# A nanobody against ferrous iron transport protein A

A tyrosine on an exposed β-strand marks the site studied here on ferrous iron transport protein A, from an Omnitrophica bacterium. The binder is a nanobody that reaches this site with its CDR2 and CDR3 loops. All structures and binding outcomes below come from computed models of the two proteins together, not from measurement.

Target sequence: MRFRFRGNPVKNTCDNILPLAKLKVGQKGVVAYLQTANRQRLQKIMAMGILPGKTITLLQKFPSYVFQVGLSQFAVDRELAEAIILQDVDRIN

Starting nanobody: QVQLVESVGGLVQPGDSLRLSCAASGPNFNSYSMAWFRQVPGKEREFVSHIIRRRAIAYADSVEGRFTISRDSAKRTVYLQMNTLAPEDTAAYYCAARRLRFFIVILPDAFDSWGQGTLVTVSS

Predicted structure:
């Protein structure tokens, strides 16, 4: 299911949050939450050093999700890309 | 603590649609993430969908494309639109809420506010 705000082009302040997996290539966001039903996935994300307040840029969606945080790039599967929830999408830089 | 009440479910036929609502009372509705879970008798509650603020964030693979979660802050209500229902969707559906935190585990033990549940039956 794609995200679509019903009638929401005018609701553009503070509610610009998305999973990393739902960004378009080139979009940026700020890490806000980590979400998963798999506690082991949390450990993997934490080991990657992903912290609240870090800016992530999505670089690729196929064949895997590639994103940049700081000077590092990571290639991950869809499930991990869905676990990283970003805010302020397209409000930075 | 937020208090949650689900709408009445129903008995429907395969292919039908049904919309559930969950009315929330209590302070700080906008500071909670909201989720739907479901439970077949004799099994554990399983995740269905999760919304943060007005953005649907996650769906279980079994319902993606058929179910839509949404939220109306003015009415303090969260909804689950269920389309293309199948017998496998028969379950008690529960609305759940938790305070937003950095780590969001979408398992039942991570949610501290629950509705009473509402039965949805899809006959074969």
């Amino acid at each position: 299911m794609r995200f679509r705000f019903r009638g929401n082009p005018v609701k553009n302040t503070c509610d610009n949050i998305l999973p990393l997996a739902k960004l378009k290539v080139g979009q940026k966001g700020v890490v806000a939450y980590l979400q998963t039903a798999n506690r082991q996935r949390l450990q993997k994300i934490m080991a990657m050093g992903i912290l609240p307040g870090k800016t992530i840029t999505l670089l690729q969606k196929f064949p895997s999700y590639v994103f940049q945080v700081g000077l590092s790039q990571f290639a991950v599967d869809r499930e991990l890309a869905e676990a990283i929830i970003l805010q302020d999408v397209d409000r930075i830089n | 603590q937020v208090q949650l009440v689900e709408s009445v479910g129903g008995l429907v036929q395969p292919g039908d649609s049904l919309r559930l609502s969950c009315a929330a009372s209590g302070p700080n509705f906008n500071s909670y993430s909201m989720a739907w879970f479901r439970q077949v008798p004799g099994k554990e509650r399983e995740f269905v969908s999760h919304i943060i603020r007005r953005r649907a964030i996650a769906y279980a693979d079994s319902v993606e494309g058929r179910f839509t979660i949404s939220r109306d802050s003015a009415k303090r209500t969260v909804y689950l639109q269920m389309n293309t229902l199948a017998p496998e969707d028969t379950a008690a559906y529960y609305c759940a809420a938790r305070r937003l935190r950095f780590f969001i585990v979408i398992l039942p033990d991570a949610f501290d506010s629950w509705g009473q549940g509402t039965l949805v039956t899809v006959s074969s």

Residues are numbered sequentially along each chain, without an antibody numbering scheme. The tyrosine is the target's Tyr33, and its strand continues through Leu34, Gln35 and Thr36. In the starting design, the binder's Phe102, Ile104 and Ile106 pair with this strand through backbone hydrogen bonds, while Phe103 and Val105 face a target helix bearing Arg39, Leu42 and Met46. CDR2 lies against the target's Gln35 and the loop around its Ile17.

Every change is made in the binder, and each mutant is built from and compared with the running best, initially the starting design.

## CDR2 and the paired strand

The first change is Arg54→Tyr. Predicted outcome: essentially no change in affinity. Arg54, in CDR2, only grazes the target's Asp15, and the tyrosine finds no lasting partner. An arginine near an aspartate can look important, but so marginal a contact apparently contributes little. The running best keeps Arg54.

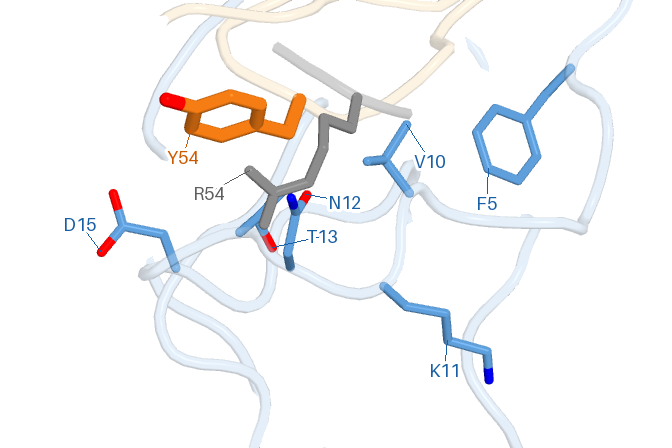
Arg54→Tyr near the target's Asn12, Thr13 and Asp15, with the old side chain in gray, the new one in orange and target residues in blue. Only one of the repeated predictions is pictured each time, with dashes for its possible hydrogen bonds; the description keeps to bonds found in a majority of the models.

The Ile104→Asn mutant is predicted to bind the target more avidly than the running best. Isoleucine at this CDR3 position rests against the target's Tyr33 and Gln35, while its backbone bonds to Leu34 and Thr36. Asparagine gives up the packing, preserves the backbone pairing and adds a side-chain hydrogen bond to the backbone of Leu34. The likely lesson is that an exposed strand edge offers polar groups that a short amide can satisfy and a hydrocarbon cannot. Asn104 is carried forward.

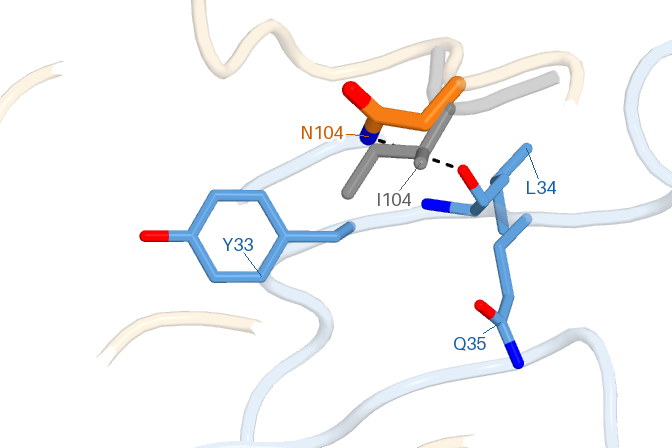
Ile104→Asn beside the target's Tyr33, Leu34 and Gln35.

The reading on Tyr59→Glu: probably a loss in modelled affinity. Tyr59, in CDR2, has no persistent contact with the target, yet with glutamate there the binder cannot be placed reliably. The contacts do not explain this result, and the running best keeps its tyrosine.

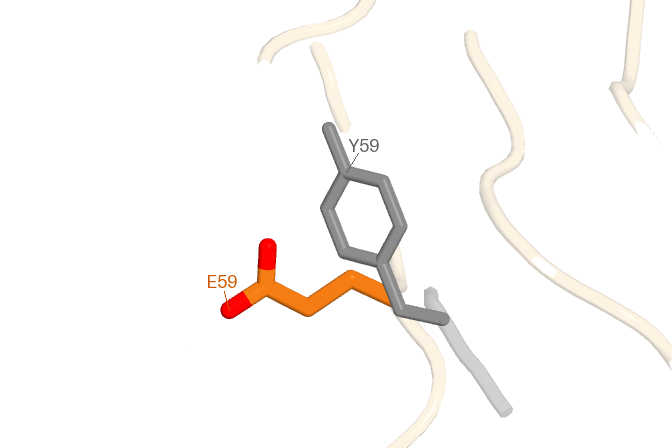
Tyr59→Glu, with no target residue near enough to be drawn.

## CDR3 around Tyr33 and Ala37 of the target

Next comes Leu100→Tyr. Predicted outcome: a large loss of affinity. Leu100 lies against the ring of the target's Tyr33, and the mutant has no dependable bound arrangement. Although aromatic rings often pack well together, a tyrosine is longer, stiffer and more polar than a leucine, and it may not fit the same space. Leu100 stays.

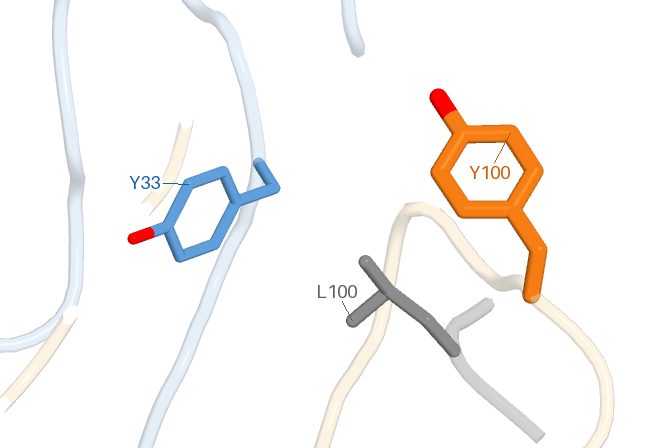
Leu100→Tyr next to the target's Tyr33.

The Asn104→Phe mutant is expected to bind far less avidly than the running best. Phenylalanine cannot make the asparagine's side-chain hydrogen bond to the target's Leu34, and the complex no longer takes a well-defined form. Isoleucine lacks that bond too but supports a bound complex, so the bulk of the ring is probably an additional problem. Asn104 is retained.

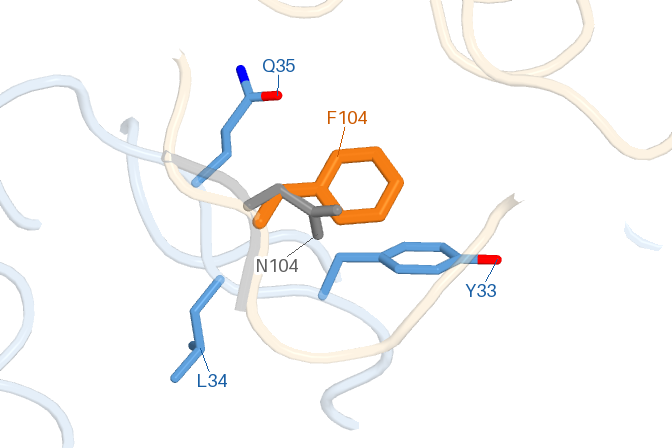
Asn104→Phe beside the target's Tyr33, Leu34 and Gln35.

The reading on Ile57→Pro, Leu100→Val and Leu107→Lys together: probably a large loss in predicted affinity. In the running best, Ile57 of CDR2 touches the target's Gln35 and Ile85, Leu100 meets Tyr33, and Leu107 covers Ala37. The mutant's position on the target is uncertain. Proline restricts the backbone, valine shortens a side chain, and lysine puts charge at a nonpolar contact. Any of these could be responsible, and none is adopted.

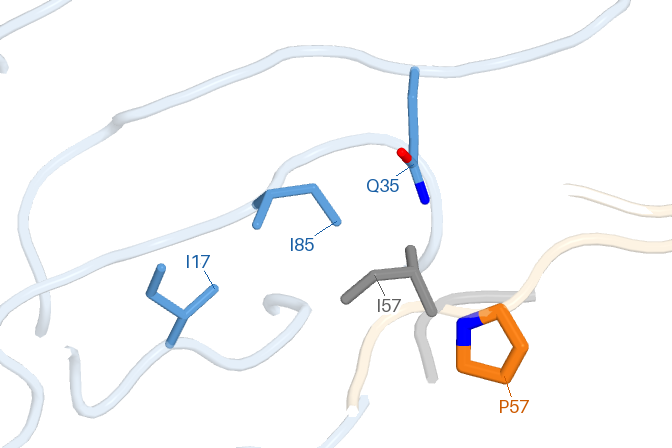
Ile57→Pro near the target's Ile17, Gln35 and Ile85.

The next change is Arg101→Leu. Predicted outcome: a large loss of affinity. Arg101 merely brushes the target's Tyr33, yet the leucine mutant yields no trustworthy complex. So light a contact does not account for the result. The arginine may help shape CDR3 or keep its surface polar, and it remains in place.

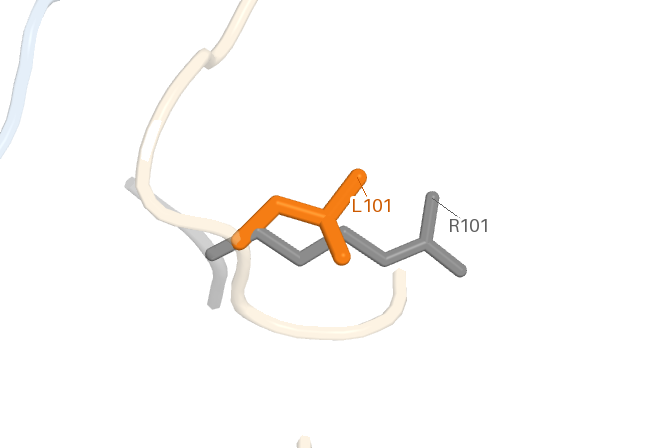
Arg101→Leu, with no target residue within drawing range.

The mutant combining His50→Asn, Leu100→Thr and Phe102→Tyr is predicted to bind far less avidly than the running best. His50 hydrogen-bonds to the target's Gln35, and Leu100 rests on its Tyr33. Phe102 sits in a largely nonpolar patch formed by the target's Val31, Ala32, Tyr33, Leu34, Leu51 and Pro52. With all three changed, no convincing binding mode emerges. Burying a hydroxyl in that patch could be costly, but its effect cannot be separated from those of the other changes. All three are discarded.

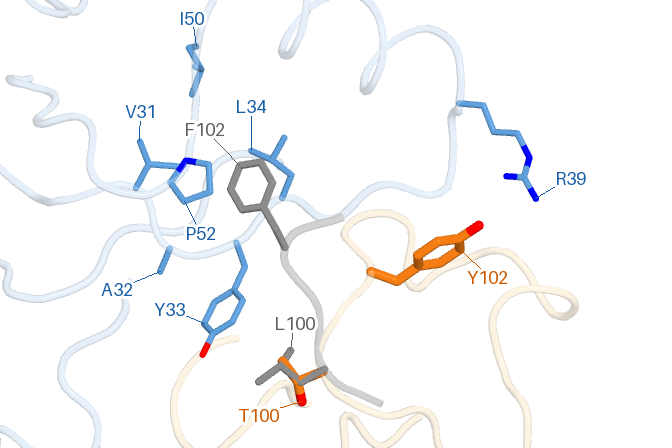
Phe102→Tyr and Leu100→Thr laid onto the earlier design's pose, near the target's Val31, Ala32, Tyr33, Leu34 and Pro52.

The reading on Leu107→Phe: probably a large loss in computed affinity. Leu107 covers the target's Ala37, just past the end of the strand, and the phenylalanine mutant does not settle into a clear position. Both side chains are hydrophobic, which suggests that size or shape matters here. The running best keeps Leu107.

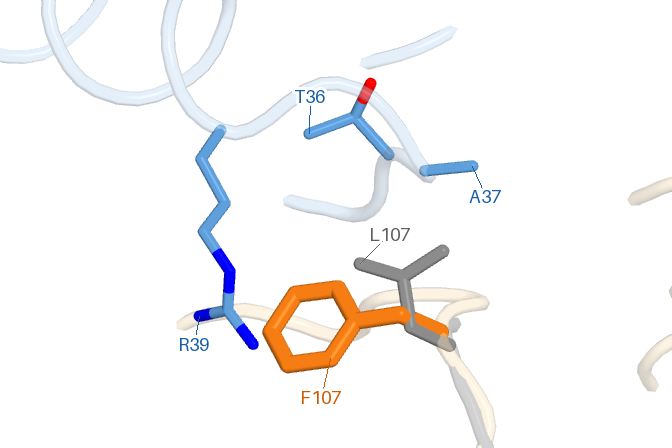
Leu107→Phe laid onto the earlier design's pose, near the target's Thr36, Ala37 and Arg39.

## The target's Ile17 loop and helix face

Back in CDR2, the change is Arg53→Gln. Predicted outcome: a loss of affinity. Arg53 makes glancing contacts with the target's Cys14, Asp15, Ile17, Tyr33 and Gln87, of which glutamine keeps only those with Ile17 and Tyr33. The neighbours loosen too, as the binder's Ile52 leaves Ile17 and its Arg54 leaves Asp15. A long, positive side chain near the acidic Asp15 may help hold this stretch of CDR2 against the target. Arg53 stays.

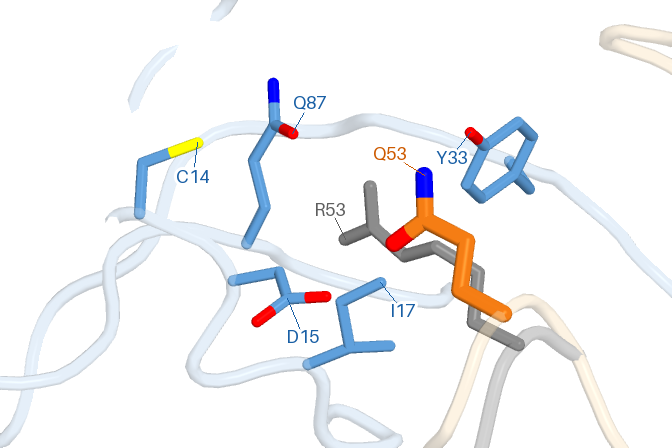
Arg53→Gln among the target's Cys14, Asp15, Ile17, Tyr33 and Gln87.

The Phe103→Val mutant is expected to bind far more avidly than the running best. Phe103 touches the target's Leu34, Leu42 and Met46, whereas valine reaches only Leu42. However, the binder's Phe102 now meets Met46, and its Arg55 comes against the target's Leu18. The smaller side chain plausibly lets the surrounding residues seat better, and β-branched valine also suits an extended backbone. A residue can thus lose contacts of its own while the interface as a whole improves. Val103 is carried forward.

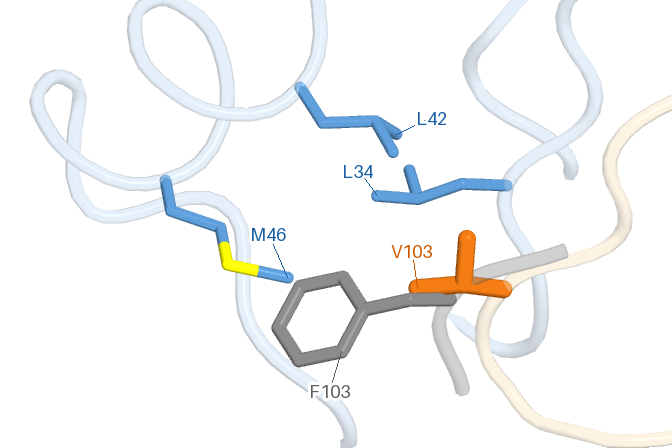
Phe103→Val facing the target's Leu34, Leu42 and Met46.

The reading on Phe102→Val, Asn104→Trp and Val105→Ala together: probably a large loss in predicted affinity. These changes remove the ring from the target's nonpolar patch, replace the amide that bonds to its Leu34, and trim the side chain lying against its Arg39. The models give no reliable complex. Trouble with tryptophan would agree with the phenylalanine result at position 104, but this mutant cannot establish the cause. The running best is unchanged.

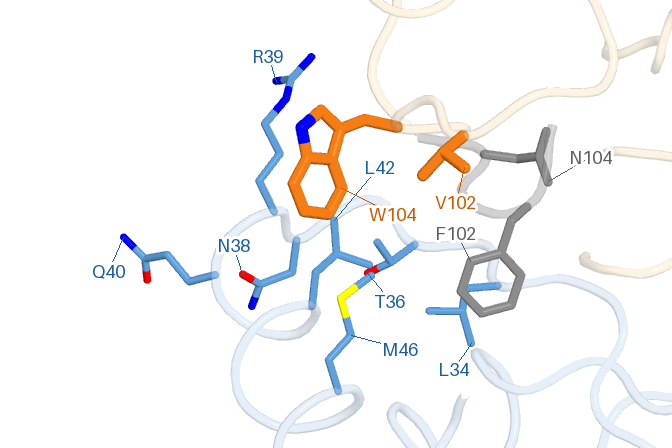
Phe102→Val and Asn104→Trp laid onto the earlier design's pose, with the target's Leu34, Thr36, Arg39, Leu42 and Met46.

The next mutant carries Ile52→Lys, Asn104→Gly and Asp109→His. Predicted outcome: a large loss of affinity. Ile52 normally nestles against the target's Ile17 and Tyr33, Asn104 bonds to its strand, and Asp109 forms a salt bridge with its Arg39. The mutant puts charge at a hydrophobic contact, makes the paired backbone more flexible and removes the salt bridge's acid. Its placement is unresolved, no single change can be blamed, and none is kept.

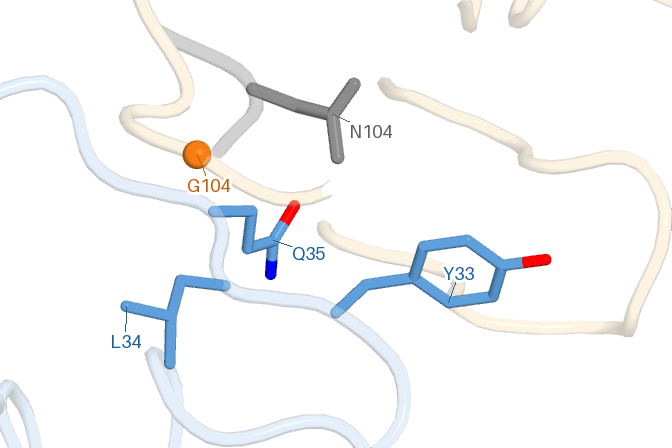
Asn104→Gly laid onto the earlier design's pose, beside the target's Tyr33, Leu34 and Gln35.

## Both loops around the target's Leu34 and Gln35

The mutant combining Arg55→Val, Ile57→Thr and Tyr59→Glu is predicted to bind more avidly than the running best. Arg55 hydrogen-bonds to the backbone of the target's Ile17 and lies against Ile17 and Leu18; valine retains only the packing on Ile17. Thr57 keeps the isoleucine's contact with the target's Ile85 but now hydrogen-bonds to Gln35 through both backbone and side chain. Glu59, like the tyrosine before it, has no stable partner, and the binder shifts on the target.

Threonine's hydroxyl suits a glutamine neighbour and offers an attractive explanation, but no mutant tests it alone. Tyr59→Glu by itself is unfavorable in the earlier design, so it may be helped, tolerated or simply outweighed here. All three changes are carried forward.

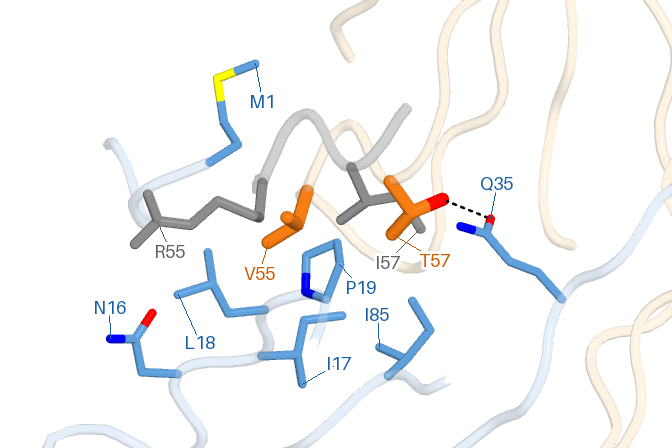
Ile57→Thr and Arg55→Val near the target's Ile17, Leu18, Pro19, Gln35 and Ile85.

The reading on Asn104→Thr: probably a large loss in modelled affinity. The backbone still pairs with the target's Leu34 and Thr36, and the binder's Val103 even gains a contact with Leu34. What disappears is the side-chain hydrogen bond to the Leu34 backbone. Being small and polar is apparently not enough, and the reach and geometry of the amide seem to matter. Asn104 stays.

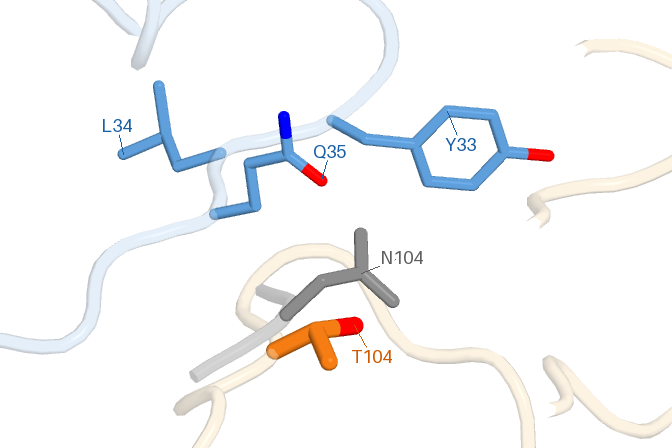
Asn104→Thr beside the target's Tyr33, Leu34 and Gln35.

Another mutant joins Phe102→Ser, Val103→Ala and Ala110→Val. Predicted outcome: a large loss of affinity. Phe102 fills the nonpolar patch, Val103 touches the target's Leu42, and Ala110 only skims its Arg39. No credible bound arrangement remains. Stripping hydrophobic surface from adjacent positions is a plausible cause, although the three effects are not separated. These changes are left behind.

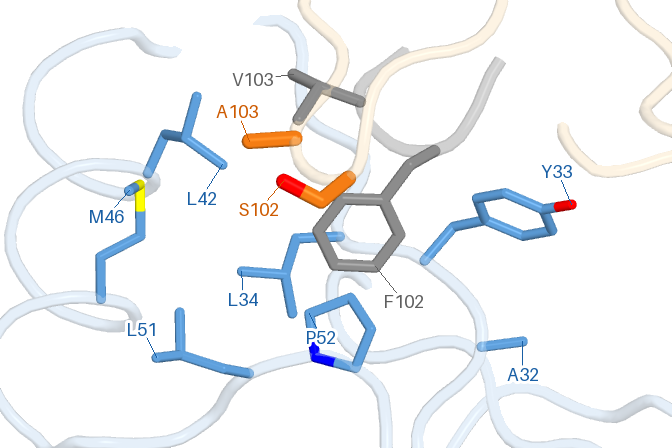
Phe102→Ser and Val103→Ala near the target's Tyr33, Leu34, Leu42, Met46, Leu51 and Pro52.

## What the target asks of a binder

The best design overall carries Arg55→Val, Ile57→Thr, Tyr59→Glu, Phe103→Val and Ile104→Asn. Its interface is modelled with confidence, and it is predicted to bind far better than the starting nanobody.

Final nanobody: QVQLVESVGGLVQPGDSLRLSCAASGPNFNSYSMAWFRQVPGKEREFVSHIIRRVATAEADSVEGRFTISRDSAKRTVYLQMNTLAPEDTAAYYCAARRLRFVNVILPDAFDSWGQGTLVTVSS

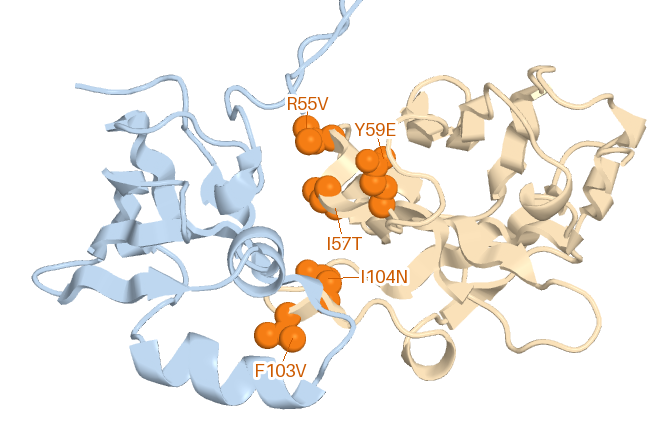
The final complex, with the target in pale blue, the binder in pale orange and the side chains that differ from the start as orange spheres.

The predictions favor a CDR3 that pairs its backbone with the target's Leu34 and Thr36 through positions 102, 104 and 106. Within that stretch they favor compact valine over phenylalanine at 103, and asparagine at 104, where its amide can reach the target backbone. Phe102 fills the nonpolar patch, although it is never changed alone. Leucines at 100 and 107 cover the target's Tyr33 and Ala37, while Val105 and Asp109 meet its Arg39 with packing and opposite charge.

In CDR2, the best model places hydrogen-bonding His50 and Thr57 at the target's Gln35, and nonpolar Ile52 and Val55 at its Ile17. Arg53 forms a salt bridge with the target's Asp15, and the framework's Asp61 forms another with the target's Arg78.

The predictions argue against the aromatic replacements tried at 100, 104 and 107, against threonine at 104, and against assuming that lightly contacting residues such as Arg53 and Arg101 are free to change. Along this strand, they favor side chains of the appropriate size and hydrogen-bonding geometry over added hydrophobic bulk.